The binder, a nanobody, covers a patch of ferrous iron transport protein A where a helix lies beside a strand, with exposed hydrophobic side chains bordered by charged ones. All structures and binding effects described here are computed predictions rather than measurements.

Target sequence: MPLSMVEEGEPKTIVKVGGKEEVRKFLENLGFVDGTVVTVVSSLGGNMILKVKDSRVALGRDMASKIQVA

Starting nanobody: QVQLQESGGGLVQAGGSLRLSCAASGSVASSDEMGWYRQAPGKQRELVAVILRGIIAWADSVKGRFTISRDNAKNTVYLQMDSLRPEDTAVYYCNAKGMGPGGPDYWGQGTQVTVSS

Predicted structure:
């Protein structure tokens, strides 16, 4: 399931991060790896705010659609 | 020659504001990833905020109080710090990713931020 389709407050588990290598590695260093729980904190306009571990990440829905969760 | 030039640190009362600046020059000036980390005495260096193009990440502890921004024309990253608390007291370090795959991180010398109660 693409992360861009997840509703606010629903915890999901990261399966895979797609996209360009530099962005993928950036997200992986923040904890976007297989098995890590991600929660959608806010979904407004073309952007999403996510909580992963002790960090929050703001990214566009186009990038969120490349993150697979279960 | 790689340079990260930090400025804007200092002493401020709780509830106050500071704006940190970090200008990148040389080979680091073309880095797409820049950010701020901090280290308080006796603690490990921790993420404050980082920006890669349009993607921003920040620590929960600074949510709603700190804002990272970047002036691409000047290769300068800023950290606007509002509603400062004594627990924000730390040395703040600018960080930039080196060019090329697996390149080393580059760090500034650090700027002291001290928040008095």
């Amino acid at each position: 399931m693409p992360l861009s389709m997840v509703e606010e407050g629903e915890p999901k588990t990261i399966v895979k991060v797609g996209g360009k290598e530099e962005v993928r590695k950036f997200l992986e260093n923040l904890g976007f790896v297989d098995g890590t729980v991600v929660t959608v904190v806010s979904s407004l306009g073309g952007n999403m705010i996510l909580k992963v571990k002790d960090s929050r990440v703001a990214l566009g829905r186009d990038m969120a659609s490349k993150i697979q969760v279960a | 020659q790689v340079q990260l030039q930090e400025s804007g640190g200092g002493l401020v009362q709780a509830g106050g504001s500071l704006r940190l600046s970090c200008a990148a020059s040389g080979s680091v000036a073309s880095s797409d990833e820049m950010g701020w980390y901090r280290q308080a005495p006796g603690k490990q260096r921790e993420l404050v905020a980082v920006i890669l193009r349009g993607i921003i990440a920040w620590a929960d502890s600074v949510k709603g109080r700190f804002t990272i921004s970047r002036d691409n024309a000047k290769n300068t990253v800023y950290l606007q710090m509002d509603s400062l608390r004594p627990e924000d007291t730390a040395v703040y370090y600018c960080n930039a990713k080196g060019m090329g795959p697996g390149g080393p991180d580059y760090w500034g010398q650090g700027t002291q931020v001290t928040v008095s109660s």

Numbering runs sequentially along each chain, not by an antibody scheme. Initially, the binder's CDR2 loop covers target V23, F26 and L30 on the helix and hydrogen-bonds to the strand's backbone. Binder framework residue D60 forms salt bridges with target K51 and R56. Swaps always name binder residues, and each mutant is built on and compared with the reference, the best design so far.

E33->F + I55->V changes a CDR1 residue touching target F26 and a CDR2 residue touching target F26 and L59. It makes predicted binding much weaker, and no reliable complex emerges. Phenylalanine may crowd the helix, or valine may be too short to fill isoleucine's space.

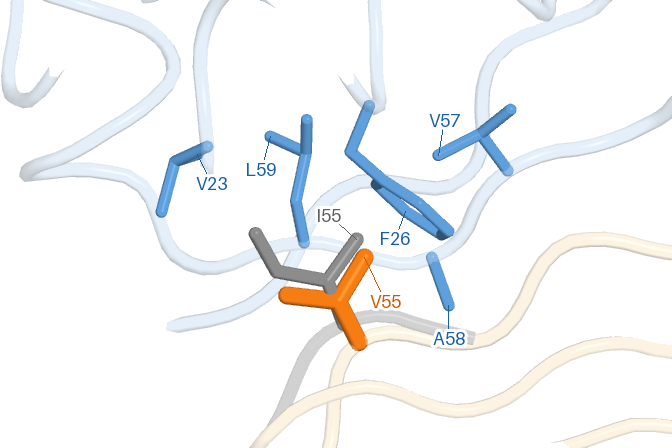
I55->V overlaid on the reference pose near target F26 and L59, with the old side chain gray, the new one orange and target residues blue. Only one of the repeated predictions is pictured each time, with dashes for its possible hydrogen bonds; some don't hold up in repeat predictions, and the text doesn't count them.

A29->S + W58->F alters A29, which has no lasting contact, and W58, which lies against target I49, R56, V57 and A58. Computed against the reference, the outcome is strongly negative, with no trustworthy pose. The smaller ring may cover the strand less well, though A29->S could contribute.

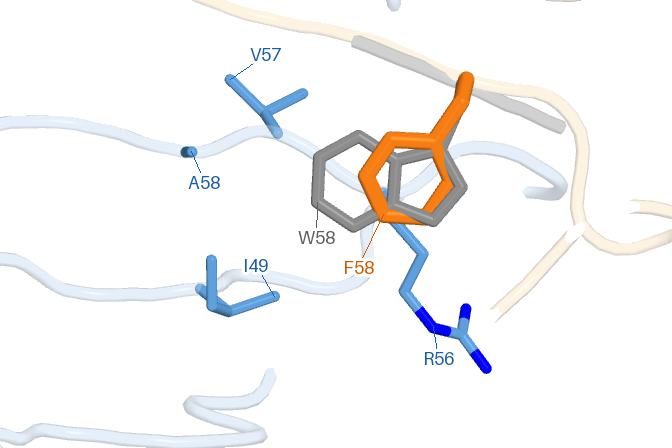
W58->F beside target I49, R56, V57 and A58.

E33->L + A57->I replaces residues touching target F26 and L30, respectively. The model estimates that binding drops sharply, and it cannot place the nanobody confidently. Both newcomers are hydrophobic, but their branched shapes may not fit here.

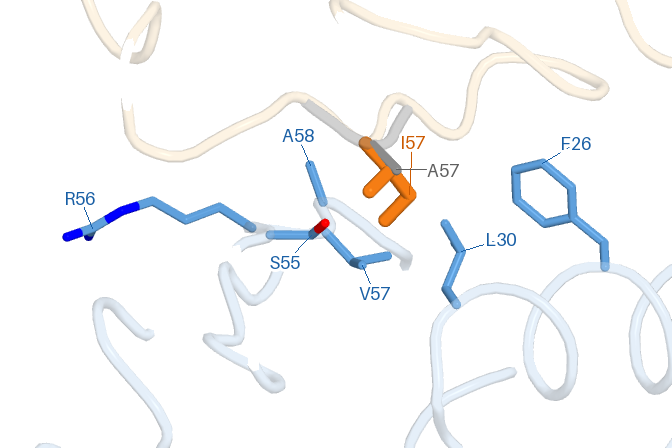
A57->I overlaid on the reference pose near target F26, L30 and V57.

D32->S + L52->I removes an acid near the like-charged target E22 and reshapes a residue resting on target V23 and F26. Affinity is estimated to be lower than the reference's. S32 hydrogen-bonds to E22 and I52 adds contact with it, but binder I55 loses target F26 and binder A57 loses target L30. Branching nearer the backbone may shift CDR2 off its hydrophobic seat.

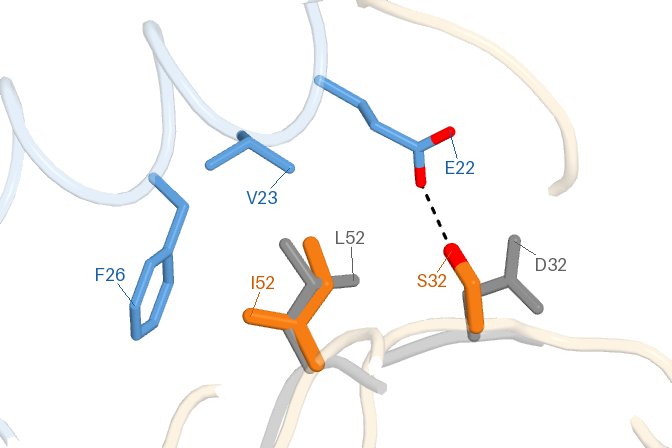
L52->I and D32->S beside target E22, V23 and F26.

D32->E + V50->K + W58->Y changes the acid near target E22, a valine on target F26 and the tryptophan on the strand. There is reason to expect about the same binding, and the reference stays. K50 still touches F26, probably through its hydrocarbon stem. Y58 keeps the backbone hydrogen bond to target R56 but loses tryptophan's packing, while binder D60 gains contact with target S55. Tryptophan is therefore dispensable in this combination, and the contacts do not explain why the phenylalanine mutant fares so differently.

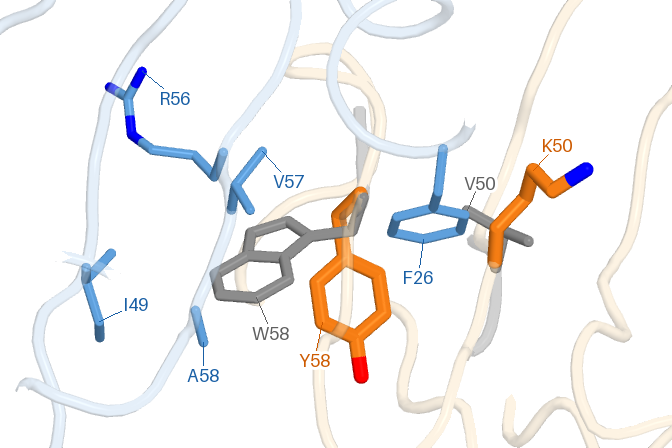
W58->Y and V50->K near target F26, I49 and R56.

L52->R + G54->R + I55->E puts charges where L52 and I55 cover target V23, F26 and L59, and where G54 grazes target A58. It makes predicted binding far weaker, with no dependable pose. Burying charges against hydrophobic side chains probably costs water contacts that nothing replaces.

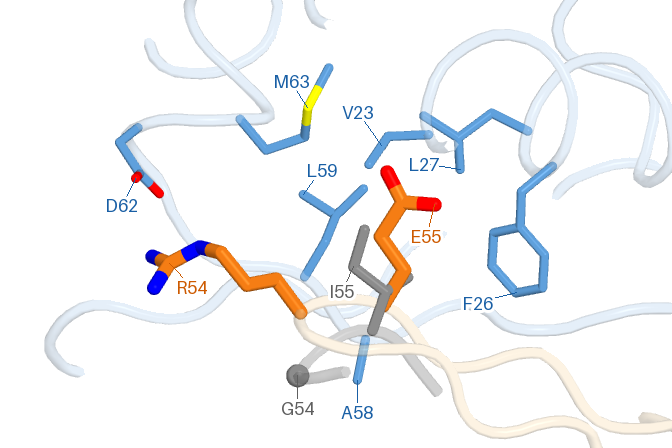
G54->R and I55->E overlaid on the reference pose near target F26, A58 and L59.

I55->P + I56->V changes the residue on target F26 and L59 and its neighbor, whose backbone hydrogen-bonds to target A58. The computed outcome is strongly negative, and the complex is uncertain. Proline restricts the backbone and may disturb the pairing with the target strand.

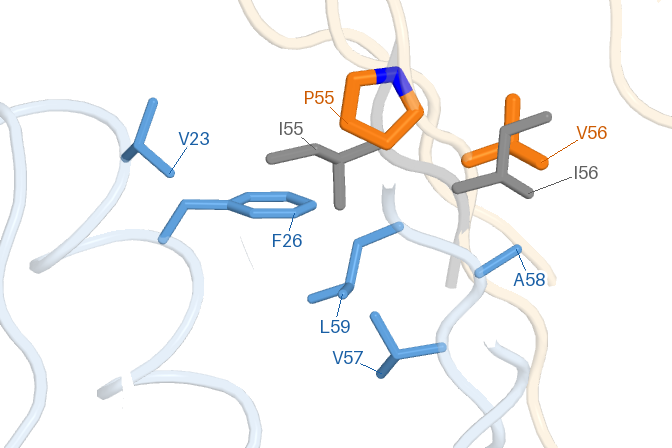
I55->P and I56->V overlaid on the reference pose near target F26, A58 and L59.

E33->F + V50->W + A57->Y installs aromatic rings at positions touching target F26 and, for A57, target L30. The model estimates greatly diminished binding and finds no convincing arrangement. So much added bulk probably keeps the surfaces apart.

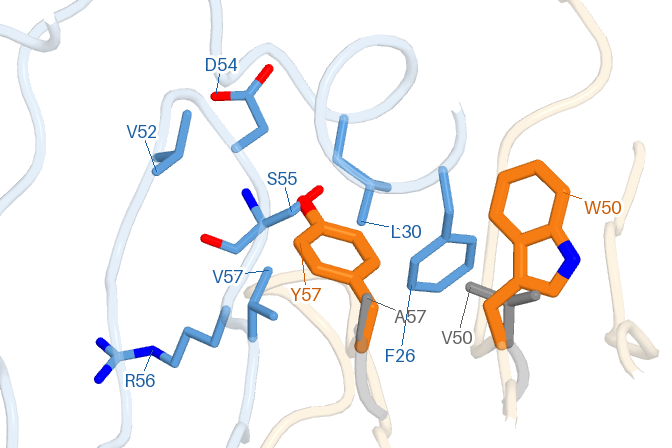
A57->Y and V50->W overlaid on the reference pose near target F26, L30 and V57.

R53->Y + G98->R replaces an arginine salt-bridged to target E22 and a CDR3 glycine with no lasting contact. Affinity is estimated to be higher, and this mutant becomes the reference. Y53 hydrogen-bonds to E22 and lies against both E22 and target V23. Binder M99 now reaches E22 and binder D32 no longer sits close to it, while R98 makes no lasting contact. Tyrosine plausibly suits a boundary between charged and hydrophobic surface, though neither swap is tested alone.

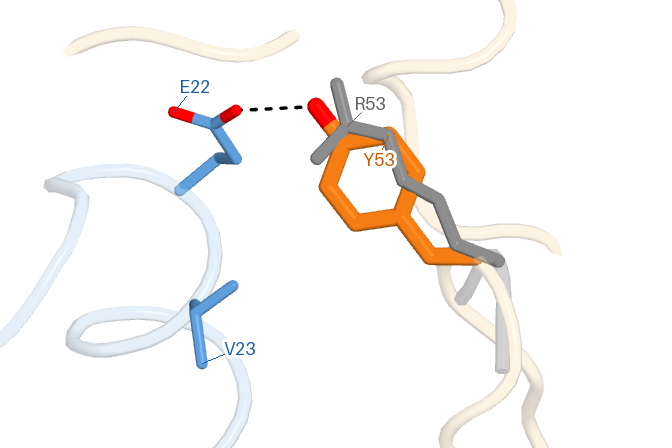
R53->Y beside target E22 and V23.

L52->P + W58->F changes the leucine now touching target E22, V23 and F26, and the tryptophan on the strand. There is reason to expect much weaker binding, and no reliable pose appears. Proline may distort CDR2, and W58->F again accompanies a large loss without being isolated.

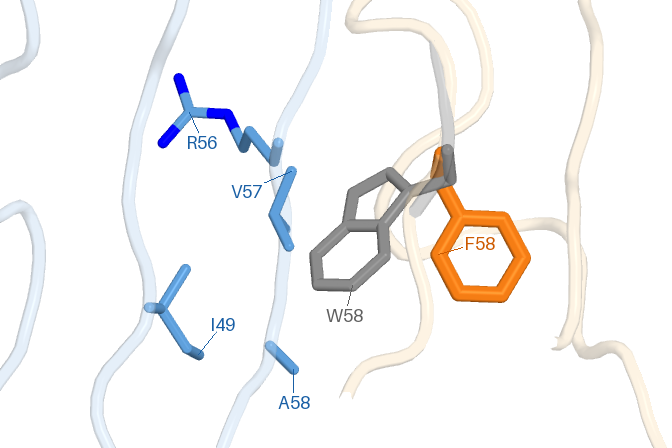
W58->F overlaid on the reference pose near target I49, R56 and A58.

L52->D + I55->F + A57->Q alters the residues that together cover target V23, F26, L30 and L59. It makes predicted binding far weaker and leaves the pose unresolved. Aspartate would bring a like charge toward target E22, while the larger side chains may overfill their spaces.

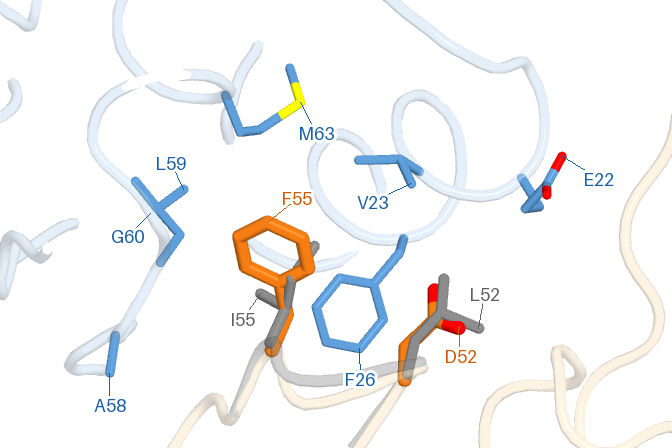
I55->F and L52->D overlaid on the reference pose near target E22, F26 and L59.

G54->L + M99->Y changes the glycine grazing target A58 and the methionine on target E22. The computed outcome is positive, so both swaps enter the reference. L54 still only brushes A58 and Y99 still rests on E22, so the contacts leave the gain unexplained.

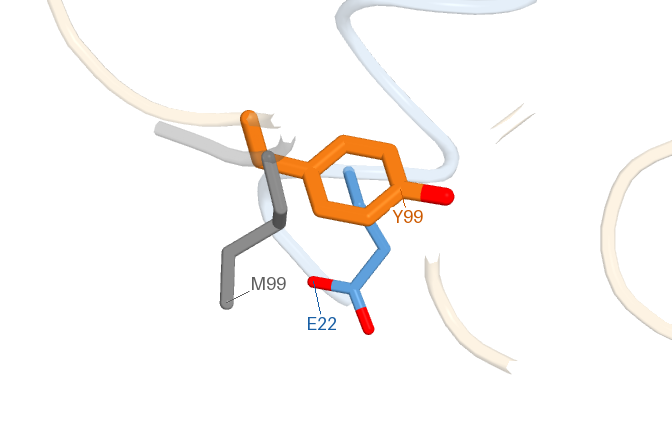
M99->Y beside target E22.

S31->G + D32->T + E33->A changes CDR1, where S31 skims target E22, D32 has no lasting contact and E33 touches target F26. The model estimates improved binding, and this becomes the reference. A33 keeps the F26 contact, binder R98 forms a salt bridge with E22, and binder Y99 reaches target N29. Binder L52 and Y53 stop packing against E22, and binder I55 leaves target V23. Removing acids may ease repulsion from E22, and a smaller CDR1 may let CDR3 settle, which also fits the poor showing of bulky hydrophobic residues at position 33.

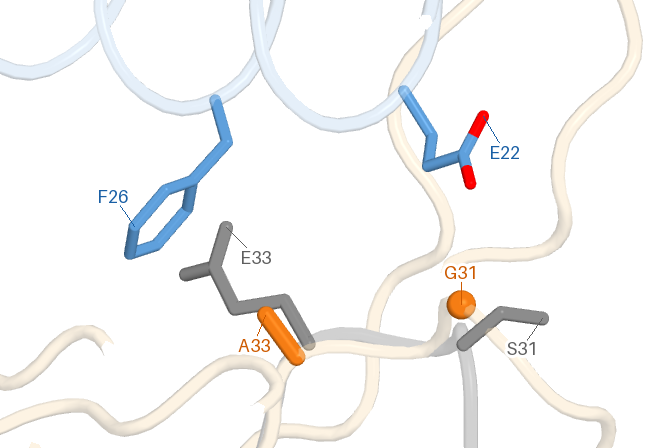
E33->A and S31->G near target E22 and F26.

I56->L + Y99->V changes the residue backbone-bonded to target A58 and the tyrosine that now lies along target K25, F26 and N29, hydrogen-bonding to N29. Affinity is estimated to be far below the reference's. L56 keeps its backbone bond. V99 touches target E22, K25 and F26 but misses N29, and binder R98 loses its salt bridge. Valine's short reach and lack of a hydroxyl are likely causes.

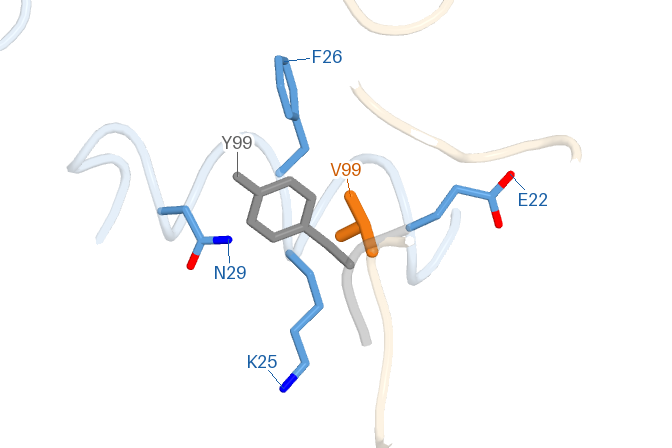
Y99->V beside target E22, K25, F26 and N29.

I55->S + P101->A replaces the isoleucine on target F26 and L59 and a proline that skims target E21. There is reason to expect much weaker binding. S55 only brushes F26 and L59, A101 makes no lasting contact, and binder R98 again loses its salt bridge. A small polar side chain probably leaves the hydrophobic patch poorly covered.

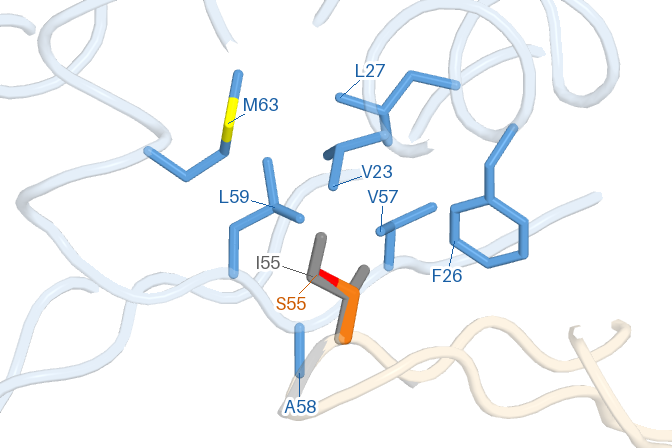
I55->S near target F26, A58 and L59.

Y99->L + G100->W changes the tyrosine bonded to target N29 and a glycine grazing target K25. It makes predicted binding weaker. W100 adds packing against target E21, E22 and K25, but L99 misses N29 and binder R98's salt bridge disappears. The extra contact apparently cannot repay those polar interactions.

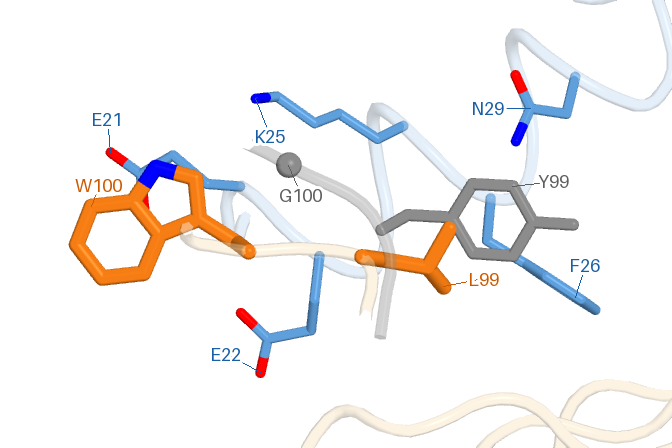
Y99->L and G100->W beside target E21, E22, K25, F26 and N29.

The best design overall carries S31->G + D32->T + E33->A + R53->Y + G54->L + G98->R + M99->Y. It has a confidently modelled interface and is predicted to bind far better than the starting nanobody.

Final nanobody: QVQLQESGGGLVQAGGSLRLSCAASGSVASGTAMGWYRQAPGKQRELVAVILYLIIAWADSVKGRFTISRDNAKNTVYLQMDSLRPEDTAVYYCNAKRYGPGGPDYWGQGTQVTVSS

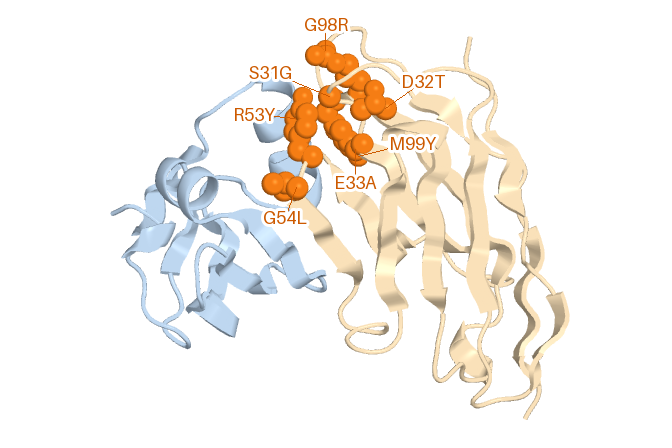
The final complex, with the target pale blue, the binder pale orange and side chains that differ from the start as orange spheres.

The predictions favor a snug hydrophobic cover over target V23, F26, L30 and L59, supplied by binder L52 and I55, with V50 and small alanines at 33 and 57. Along the target strand, they favor keeping the backbone bonds from binder I56 and W58, tryptophan's packing and the salt bridges from binder D60. Around the helix, they favor binder Y53 and R98 as polar partners for target E22, and binder Y99 reaching target N29. They disfavor charges or proline at binder positions 52 and 55, shrinking I55, bulk at 33 and 57, phenylalanine at 58 and aliphatic replacements for Y99. Because every mutant combines swaps, these preferences for single positions remain inferences.